Reshaping a helical minibinder for a GH32 C-terminal domain

The starting design was a helical minibinder of 90 residues, and modelling could not settle on where it sat against its target. That target was a GH32 C-terminal domain-containing protein from the Burkholderia cepacia complex, and the sequence used may represent just one domain of it.

Target sequence: VDSATRALSAATRGVVQRLTVTIAPQHAARAGLIVRRSADGSIGTRIVYDTAKRTLTLDRSMSGATNFADTFSREHIVDLPLEHGQLRLEIVVDRGSVEVFANGGRVALTDLIFPPRDADRVAVFAEHGRATFSGLTVTQLEAGSDGHGACAAR

Starting binder: SEVERIYNQMRRDIENSSLPEEVKREMLEALDEIYRDAMAEPTPLLAVEAFMRGLNRRVEDFMDYSQEVPLIFYNAFEKAKAYRARLLRQ

This is the structural model for those sequences.
Amino acid sequence: VDSATRALSAATRGVVQRLTVTIAPQHAARAGLIVRRSADGSIGTRIVYDTAKRTLTLDRSMSGATNFADTFSREHIVDLPLEHGQLRLEIVVDRGSVEVFANGGRVALTDLIFPPRDADRVAVFAEHGRATFSGLTVTQLEAGSDGHGACAAR
Amino acid sequence: SEVERIYNQMRRDIENSSLPEEVKREMLEALDEIYRDAMAEPTPLLAVEAFMRGLNRRVEDFMDYSQEVPLIFYNAFEKAKAYRARLLRQ
């Protein structure tokens, strides 16, 4: 992916899902994923690696409802050096919960978001350069009885 | 238990809200189901994780009624998240 956002196929849409990916940021200034993304791209929760700062950010500033409390932080930022030029992510989306595990659990971030029901898309992105995404999987997890169910796993 | 304290506070927050009485009843019923399912788990860690999942899965049912709903759920979720973090350090 080179200085672009790429929406993933309709088969990857869901609100209860597990994603895995290895990212090689290379020369991109930032690279990552967007989960719970709306069709028009105006809503989304971003998982962002900043190459120069060597940080991983869970960014919920455009994730849906955000203005109900002054204490609702928009970003959670942690230091994350690359391992062999790469980072490995496991992301668990469970409706309004997003958990991110990096490099086998070295880093873990968990946030609550309040997105619209129809924000069910996934995208990958790179900014100001090319990043490589490998081993990308999206597994739909079985939803409970209380809402829009994802398809069976895979 | 910590999950019980969070549950009791969330019940009070719902009862004290300005939501219509029918909405309050529906939210309290949902919360009671969430709590029951959480307390069926065999460990404190599994219980708090089940409680957090339940909150997250049910907020969509109510969030359109008022900005009080996301606030009530967010406050309970953040307390549960802090408790889970404490358990994981053990």
């Amino acid at each position: 992916v080179d200085s672009a956002t790429r929406a993933l196929s309709a088969a990857t849409r869901g609100v209860v899902q597990r994603l895995t990916v290895t990212i090689a940021p290379q020369h991109a200034a930032r690279a990552g994923l967007i989960v719970r993304r709306s069709a028009d791209g105006s809503i989304g929760t971003r998982i962002v690696y900043d190459t120069a700062k060597r940080t991983l950010t869970l960014d919920r500033s455009m994730s849906g409802a955000t203005n109900f409390a002054d204490t609702f932080s928009r970003e959670h930022i942690v230091d994350l050096p690359l391992e062999h030029g790469q980072l490995r992510l496991e992301i668990v989306v469970d409706r309004g919960s997003v958990e991110v595990f990096a490099n086998g659990g070295r880093v873990a971030l968990t946030d609550l978001i309040f997105p619209p029901r129809d924000a069910d898309r996934v995208a990958v992105f790179a900014e100001h350069g090319r990043a490589t995404f490998s081993g990308l999987t999206v597994t739909q997890l079985e939803a409970g009885s209380d809402g829009h169910g994802a398809c069976a796993a895979r | 238990s910590e999950v019980e304290r969070i549950y009791n506070q969330m019940r009070r927050d719902i009862e004290n809200s300005s939501l219509p009485e029918e909405v309050k009843r529906e939210m309290l019923e949902a919360l009671d189901e969430i709590y029951r399912d959480a307390m069926a788990e065999p460990t404190p860690l599994l219980a708090v994780e089940a409680f957090m999942r339940g909150l997250n899965r049910r907020v969509e049912d109510f969030m359109d009624y008022s900005q009080e709903v996301p606030l009530i759920f967010y406050n309970a979720f953040e307390k549960a998240k802090a408790y889970r973090a404490r358990l994981l350090r053990q």

All structures and binding outcomes here were estimated computationally, and none was measured. A script chose the changes, making each trial on the best design so far, called the current lead.

The first trial, N56S+E60P, shortened the binder's Asn56 to serine and replaced Glu60 with proline, both in helix 3. Neither old residue had contacts that could be assigned. Binding under this pair was predicted to be impaired, and it was dropped. The variant also lacked a reliable placement, so neither change could be singled out as the cause.

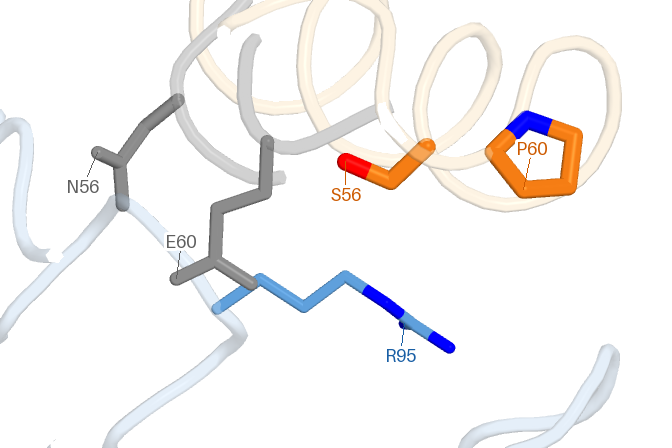
N56S+E60P near target Arg95, with the old binder laid onto the new pose, old side chains in gray, new ones in orange and target residues in blue. Each close-up shows one of several predicted models, with close polar atoms joined by dashes; a bond that most other predictions lack is treated as absent in the text.

Next, E60D+M63A shortened the acid at binder position 60 and cut Met63 back to alanine, again at positions without known partners. The predicted change in binding was a decrease, so the starting design stayed. No dependable pose emerged to explain the loss.

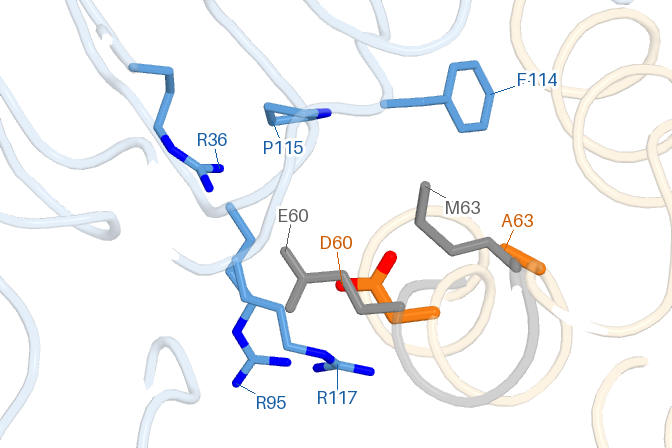
E60D+M63A with target Arg36, Arg95, Phe114, Pro115 and Arg117.

R53S exchanged the long, positive Arg53 of binder helix 3, whose contacts were unknown, for a small polar serine. By prediction this was probably a neutral change, and it was not kept. The binder's position remained uncertain.

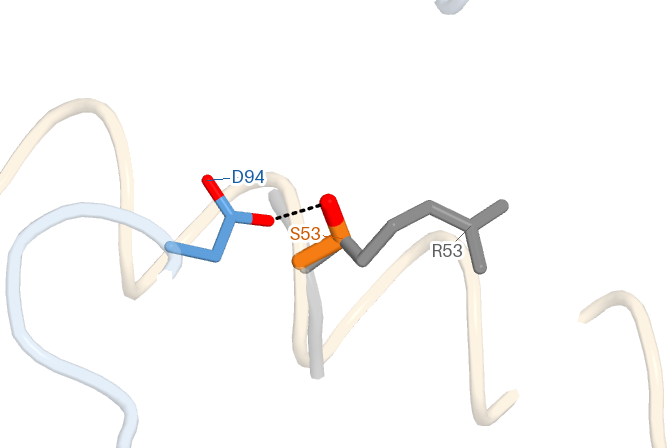
R53S with target Asp94.

L71A removed most of a hydrophobic side chain from binder helix 4, where Leu71 had no assigned partner. Placed in the current lead, it seemed inconsequential for predicted binding and was set aside. With neither version docked convincingly, this said little about the leucine's value in a formed interface.

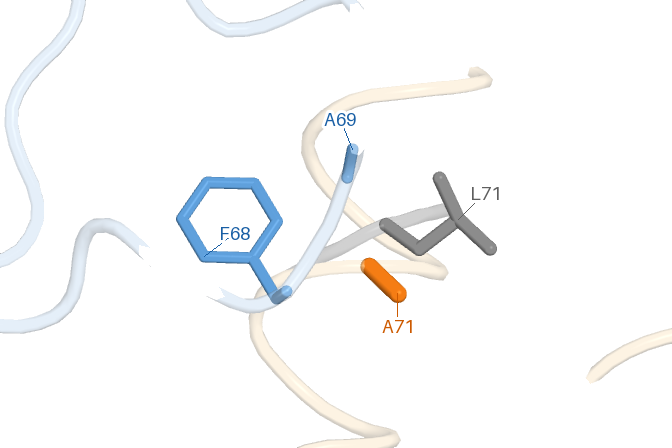
L71A with target Phe68 and Ala69.

Q67D put a negative charge in place of the binder's Gln67, another helix 4 residue without defined contacts. The variant was expected to bind about as well as the current lead. It found no clear pose either, and the glutamine stayed.

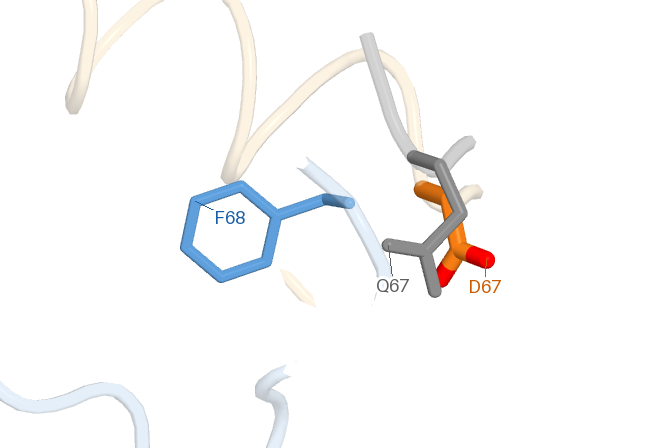
Q67D with target Phe68.

Y74H replaced the binder's Tyr74, also in helix 4 and also unplaced, with the smaller ring of histidine. In this variant, predicted recognition of the target was greatly improved, and it became the current lead. The binder now had a defined pose, with His74 resting against target Phe68 and Phe72 and hydrogen bonding to target Thr71. Histidine probably suited this spot because one compact ring offers both a flat face for aromatic neighbors and nitrogens for a polar partner.

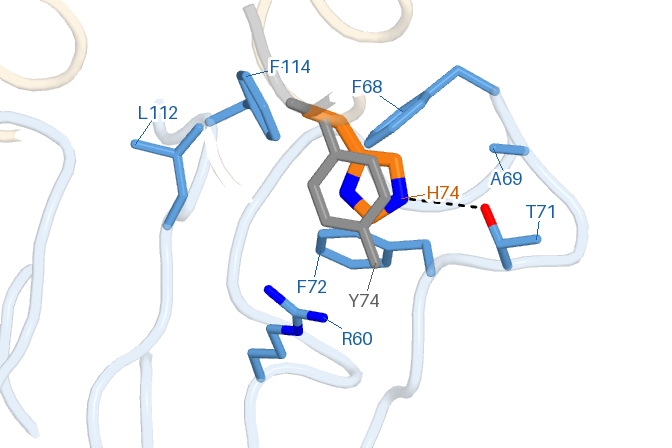
Y74H among target residues including Phe68, Thr71 and Phe72.

I34V trimmed a methyl group from Ile34 in binder helix 2, a residue with no lasting contact with the target. Binding was predicted to be severely impaired, and the isoleucine was retained. Val34 did not engage the target either, but binder Asn56 lost its backbone hydrogen bond to target Gly96, and binder His74 lost its bond to target Thr71. One possible reason is that Ile34 supports the internal packing that positions the binding helices.

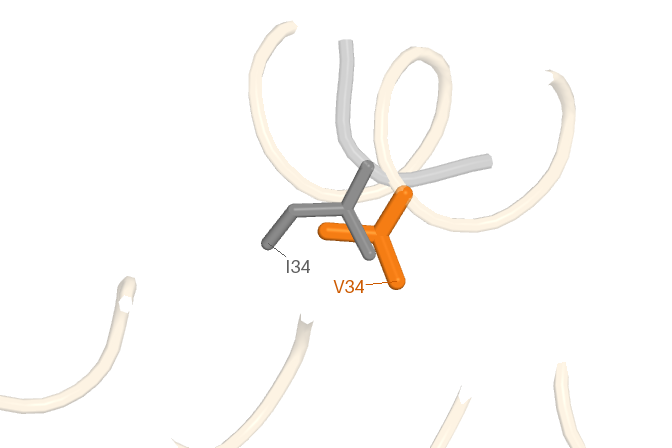
I34V, with no target residue close enough to be drawn.

E49K reversed the charge of the binder's Glu49, which lay in helix 3 without a steady target partner. Computed binding increased, and the change joined Y74H in the current lead. Lys49 made no steady contact of its own, although binder Arg84 gained a hydrogen bond to target Thr110. A more positive binder might suit a site containing the target's Asp94, Glu99 and Asp111, but direct contacts at position 49 did not explain the gain.

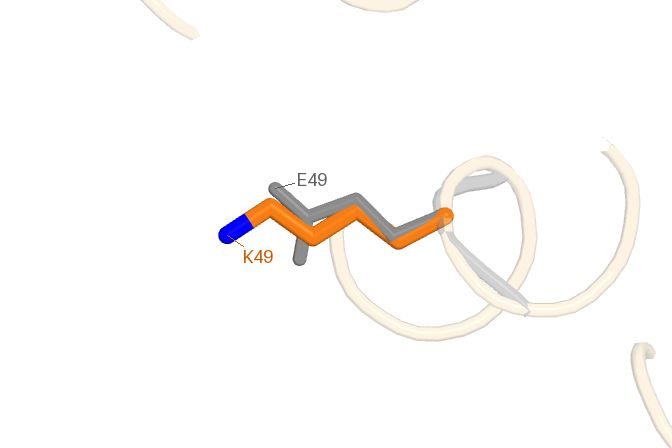
E49K, with no target residue within drawing distance.

R36K+E60P altered two binder helices. Arg36 in helix 2 had no stable target contact, while Glu60 formed a salt bridge with target Arg95 and a backbone hydrogen bond to target Arg117. The prediction was for a better binder, and both changes were carried forward. Lys36 stayed out of the interface, and Pro60 traded the polar links for packing against target Arg95. Its ring may fit well along the hydrocarbon stem of arginine, though this trial alone could not divide the credit.

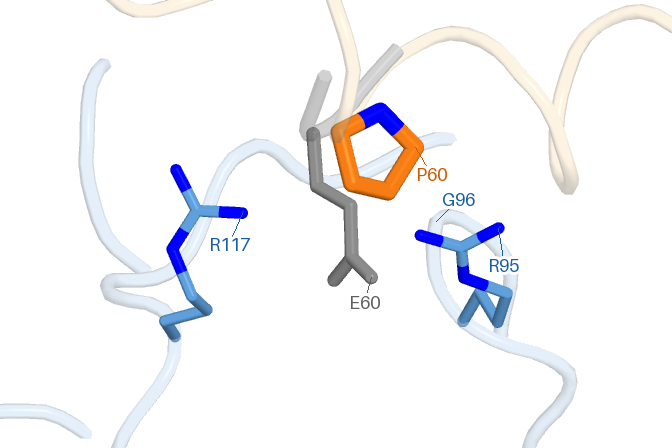
E60P with target Arg95, Gly96 and Arg117.

N75H placed a histidine at the binder's Asn75, which only grazed target Thr71. In the current lead it appeared strongly unfavorable to predicted binding, and it was rejected. The binder could no longer be placed reliably. So light an original contact did not account for so large a loss.

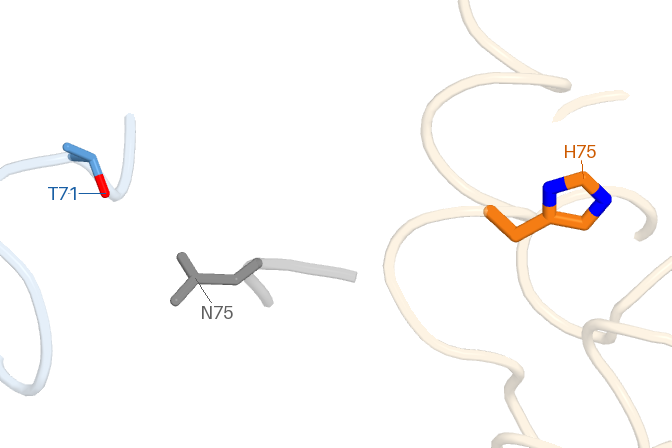
N75H near target Thr71, with the variant laid onto the earlier design's pose.

H74L substituted leucine for the binder histidine that lay against target Phe68 and Phe72 and bonded to Thr71. The variant was expected to bind far less tightly than the current lead, so His74 stayed. The defined pose disappeared. Leucine has neither a flat ring nor a side chain that can hydrogen bond, which suggests that hydrophobicity alone was not enough here.

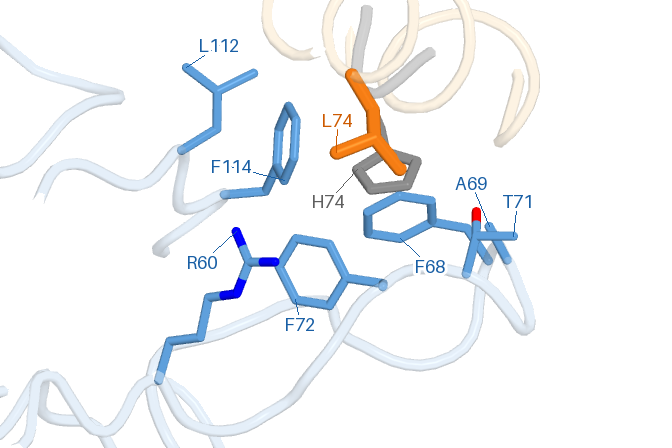
H74L among target residues including Phe68, Thr71 and Phe72.

F77I swapped an aromatic ring for a branched side chain in binder helix 4, where Phe77 leaned on target Thr110 and Leu112. Modelled recognition of the target was far poorer, and the change was discarded. Once more there was no trustworthy pose. Isoleucine probably lacked the reach and breadth to cover these strand residues.

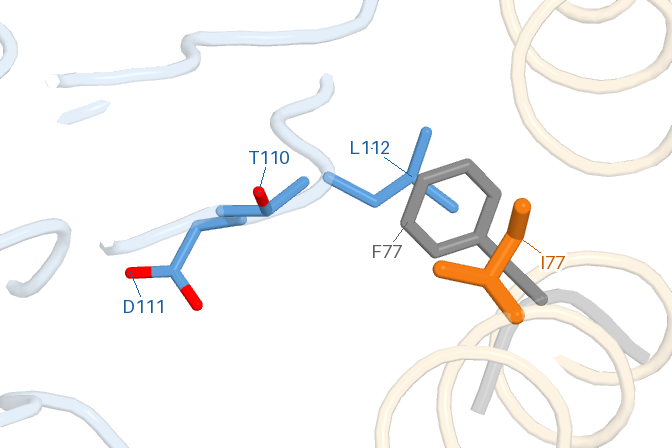
F77I with target Thr110, Asp111 and Leu112.

H74W+E78Q enlarged the binder ring that met target Phe68, Thr71 and Phe72, and neutralized binder Glu78, which brushed target Arg60. Binding under the pair was predicted to be heavily impaired, and neither was kept. Trp74 held on to the histidine's partners, including the hydrogen bond, and also reached target Arg60, while Gln78 lightly touched target Thr71. But the pose shifted. Binder Lys49 gained contact with target Ser97 and a salt bridge to target Glu99, while binder Asn56 lost its hold on target Asp94 and Gly96. The bulky tryptophan may have levered the binder out of position, although Gln78 could have contributed.

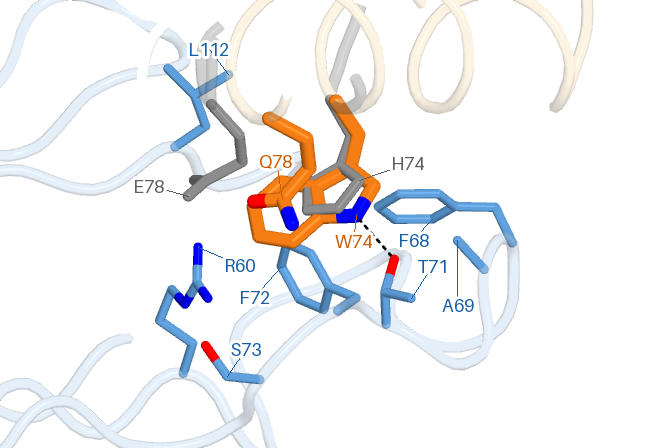
H74W+E78Q among target residues including Arg60, Phe68, Thr71 and Phe72.

N56S+Q67K changed two binder amides. Asn56 hydrogen bonded to target Ser97 and the backbones of target Asp94 and Gly96, nestling against Gly96 and Ser97, whereas Gln67 just skimmed target Asn67 and Phe68. Predicted binding fell sharply, and the current lead stood. Ser56 made only faint contact with target Arg95, as did Lys67 with target Phe68. Binder Lys49 and Met52 picked up contacts, but binder Arg57 and Arg84 lost their salt bridges to target Asp94 and Glu99, and binder Val59 left target Phe114. Serine may have been too short to sustain the asparagine's network, though its effect was not separated from the lysine's.

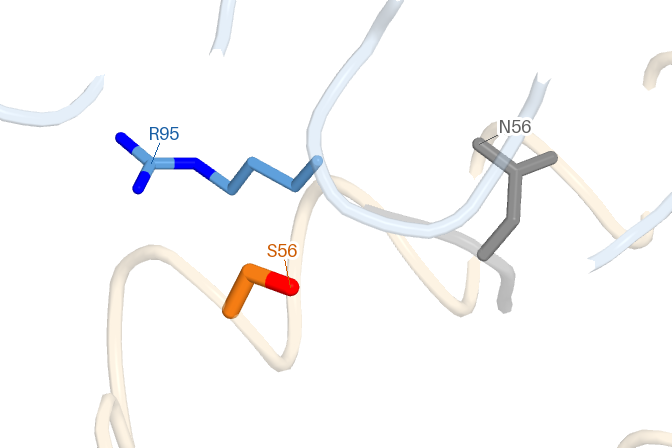
N56S near target Arg95, with the old binder laid onto the new pose.

P60E restored glutamate where the binder's Pro60 rested on target Arg95. The prediction was for a worse binder, so proline remained. Glu60 regained its salt bridge to target Arg95 and its backbone hydrogen bond to target Arg117, yet these did not compensate. Because Lys36 was present in both designs, this comparison isolated a benefit from proline in this setting, perhaps through its packing or its restraint of the backbone.

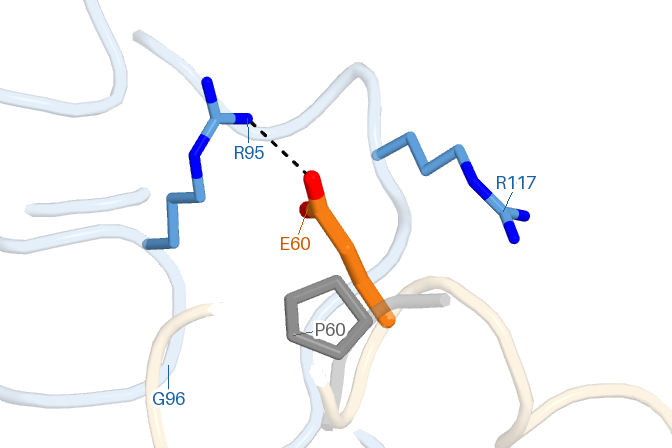
P60E with target Arg95, Gly96 and Arg117.

V59L lengthened the binder's Val59, which sat in helix 3 against target Phe114. It seemed unfavorable to modelled binding and was left out. Leu59 touched both Leu112 and Phe114 of the target, so the contacts alone did not explain the decline. The extra bulk may have crowded an already snug fit.

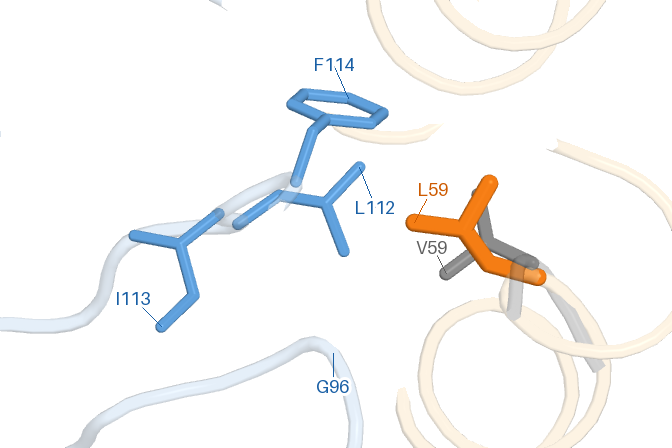
V59L with target Gly96, Leu112, Ile113 and Phe114.

Q67N shortened the binder's Gln67, which lightly met target Asn67 and Phe68, by one methylene. The variant was expected to bind much less tightly and was not adopted. The new asparagine grazed only target Phe68, and binder Asp64 lost its salt bridge to target Arg117. The damage may therefore have been indirect, through a disturbance of neighboring contacts.

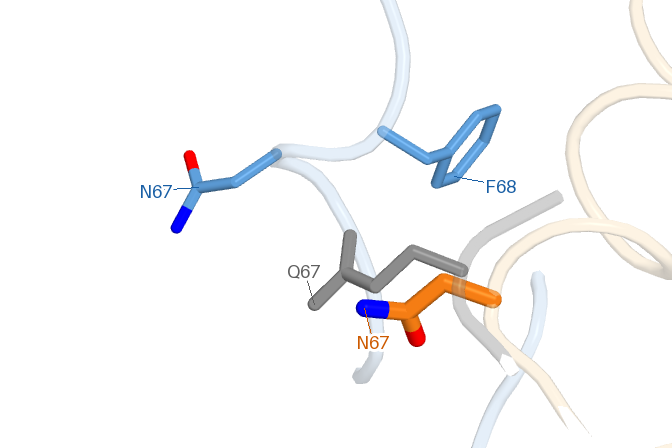
Q67N with target Asn67 and Phe68.

The best design overall carried R36K+E49K+E60P+Y74H. It had a confidently modelled interface and was predicted to bind far better than the start.

Final binder: SEVERIYNQMRRDIENSSLPEEVKREMLEALDEIYKDAMAEPTPLLAVKAFMRGLNRRVPDFMDYSQEVPLIFHNAFEKAKAYRARLLRQ

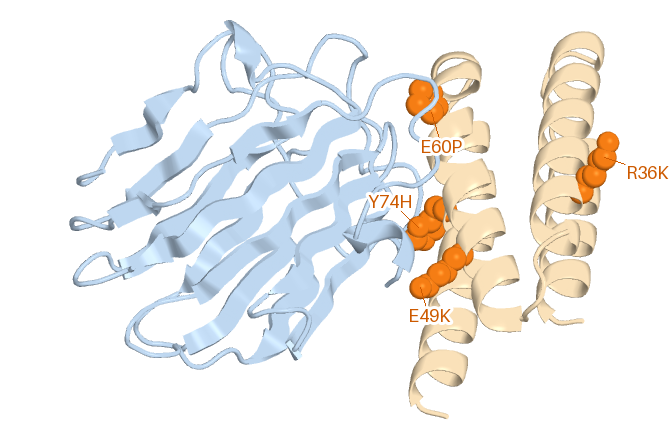
The whole final complex, with the target in pale blue, the binder in pale orange and the side chains that differ from the start as orange spheres.

For this target, the predictions favored a binder that covers the exposed hydrophobic residues with closely sized side chains. On binder helix 4, that meant a compact, hydrogen-bonding histidine at 74 against target Phe68, Thr71 and Phe72, and an aromatic phenylalanine at 77 over target Thr110 and Leu112. On helix 3, it meant a small valine at 59 against target Phe114, proline at 60 against target Arg95, and probably asparagine at 56 bonding to target Asp94, Gly96 and Ser97. Binder Met63, Pro70 and Leu71 completed the modelled cover of target Phe68 and Phe114.

Complementary charges accompanied this packing. Binder Arg57, Lys81 and Arg84 paired with target Asp94, Asp111 and Glu99, and binder Asp61 and Asp64 with target Arg95 and Arg117, although none of these was tested directly. Lysine was also preferred to glutamate at binder position 49.

The predictions argued against tyrosine, leucine and possibly tryptophan at binder position 74, and against isoleucine at 77 or leucine at 59. They also favored keeping the binder's Ile34, Gln67 and Asn75, where modest substitutions in the docked design were costly despite little or no contact with the target.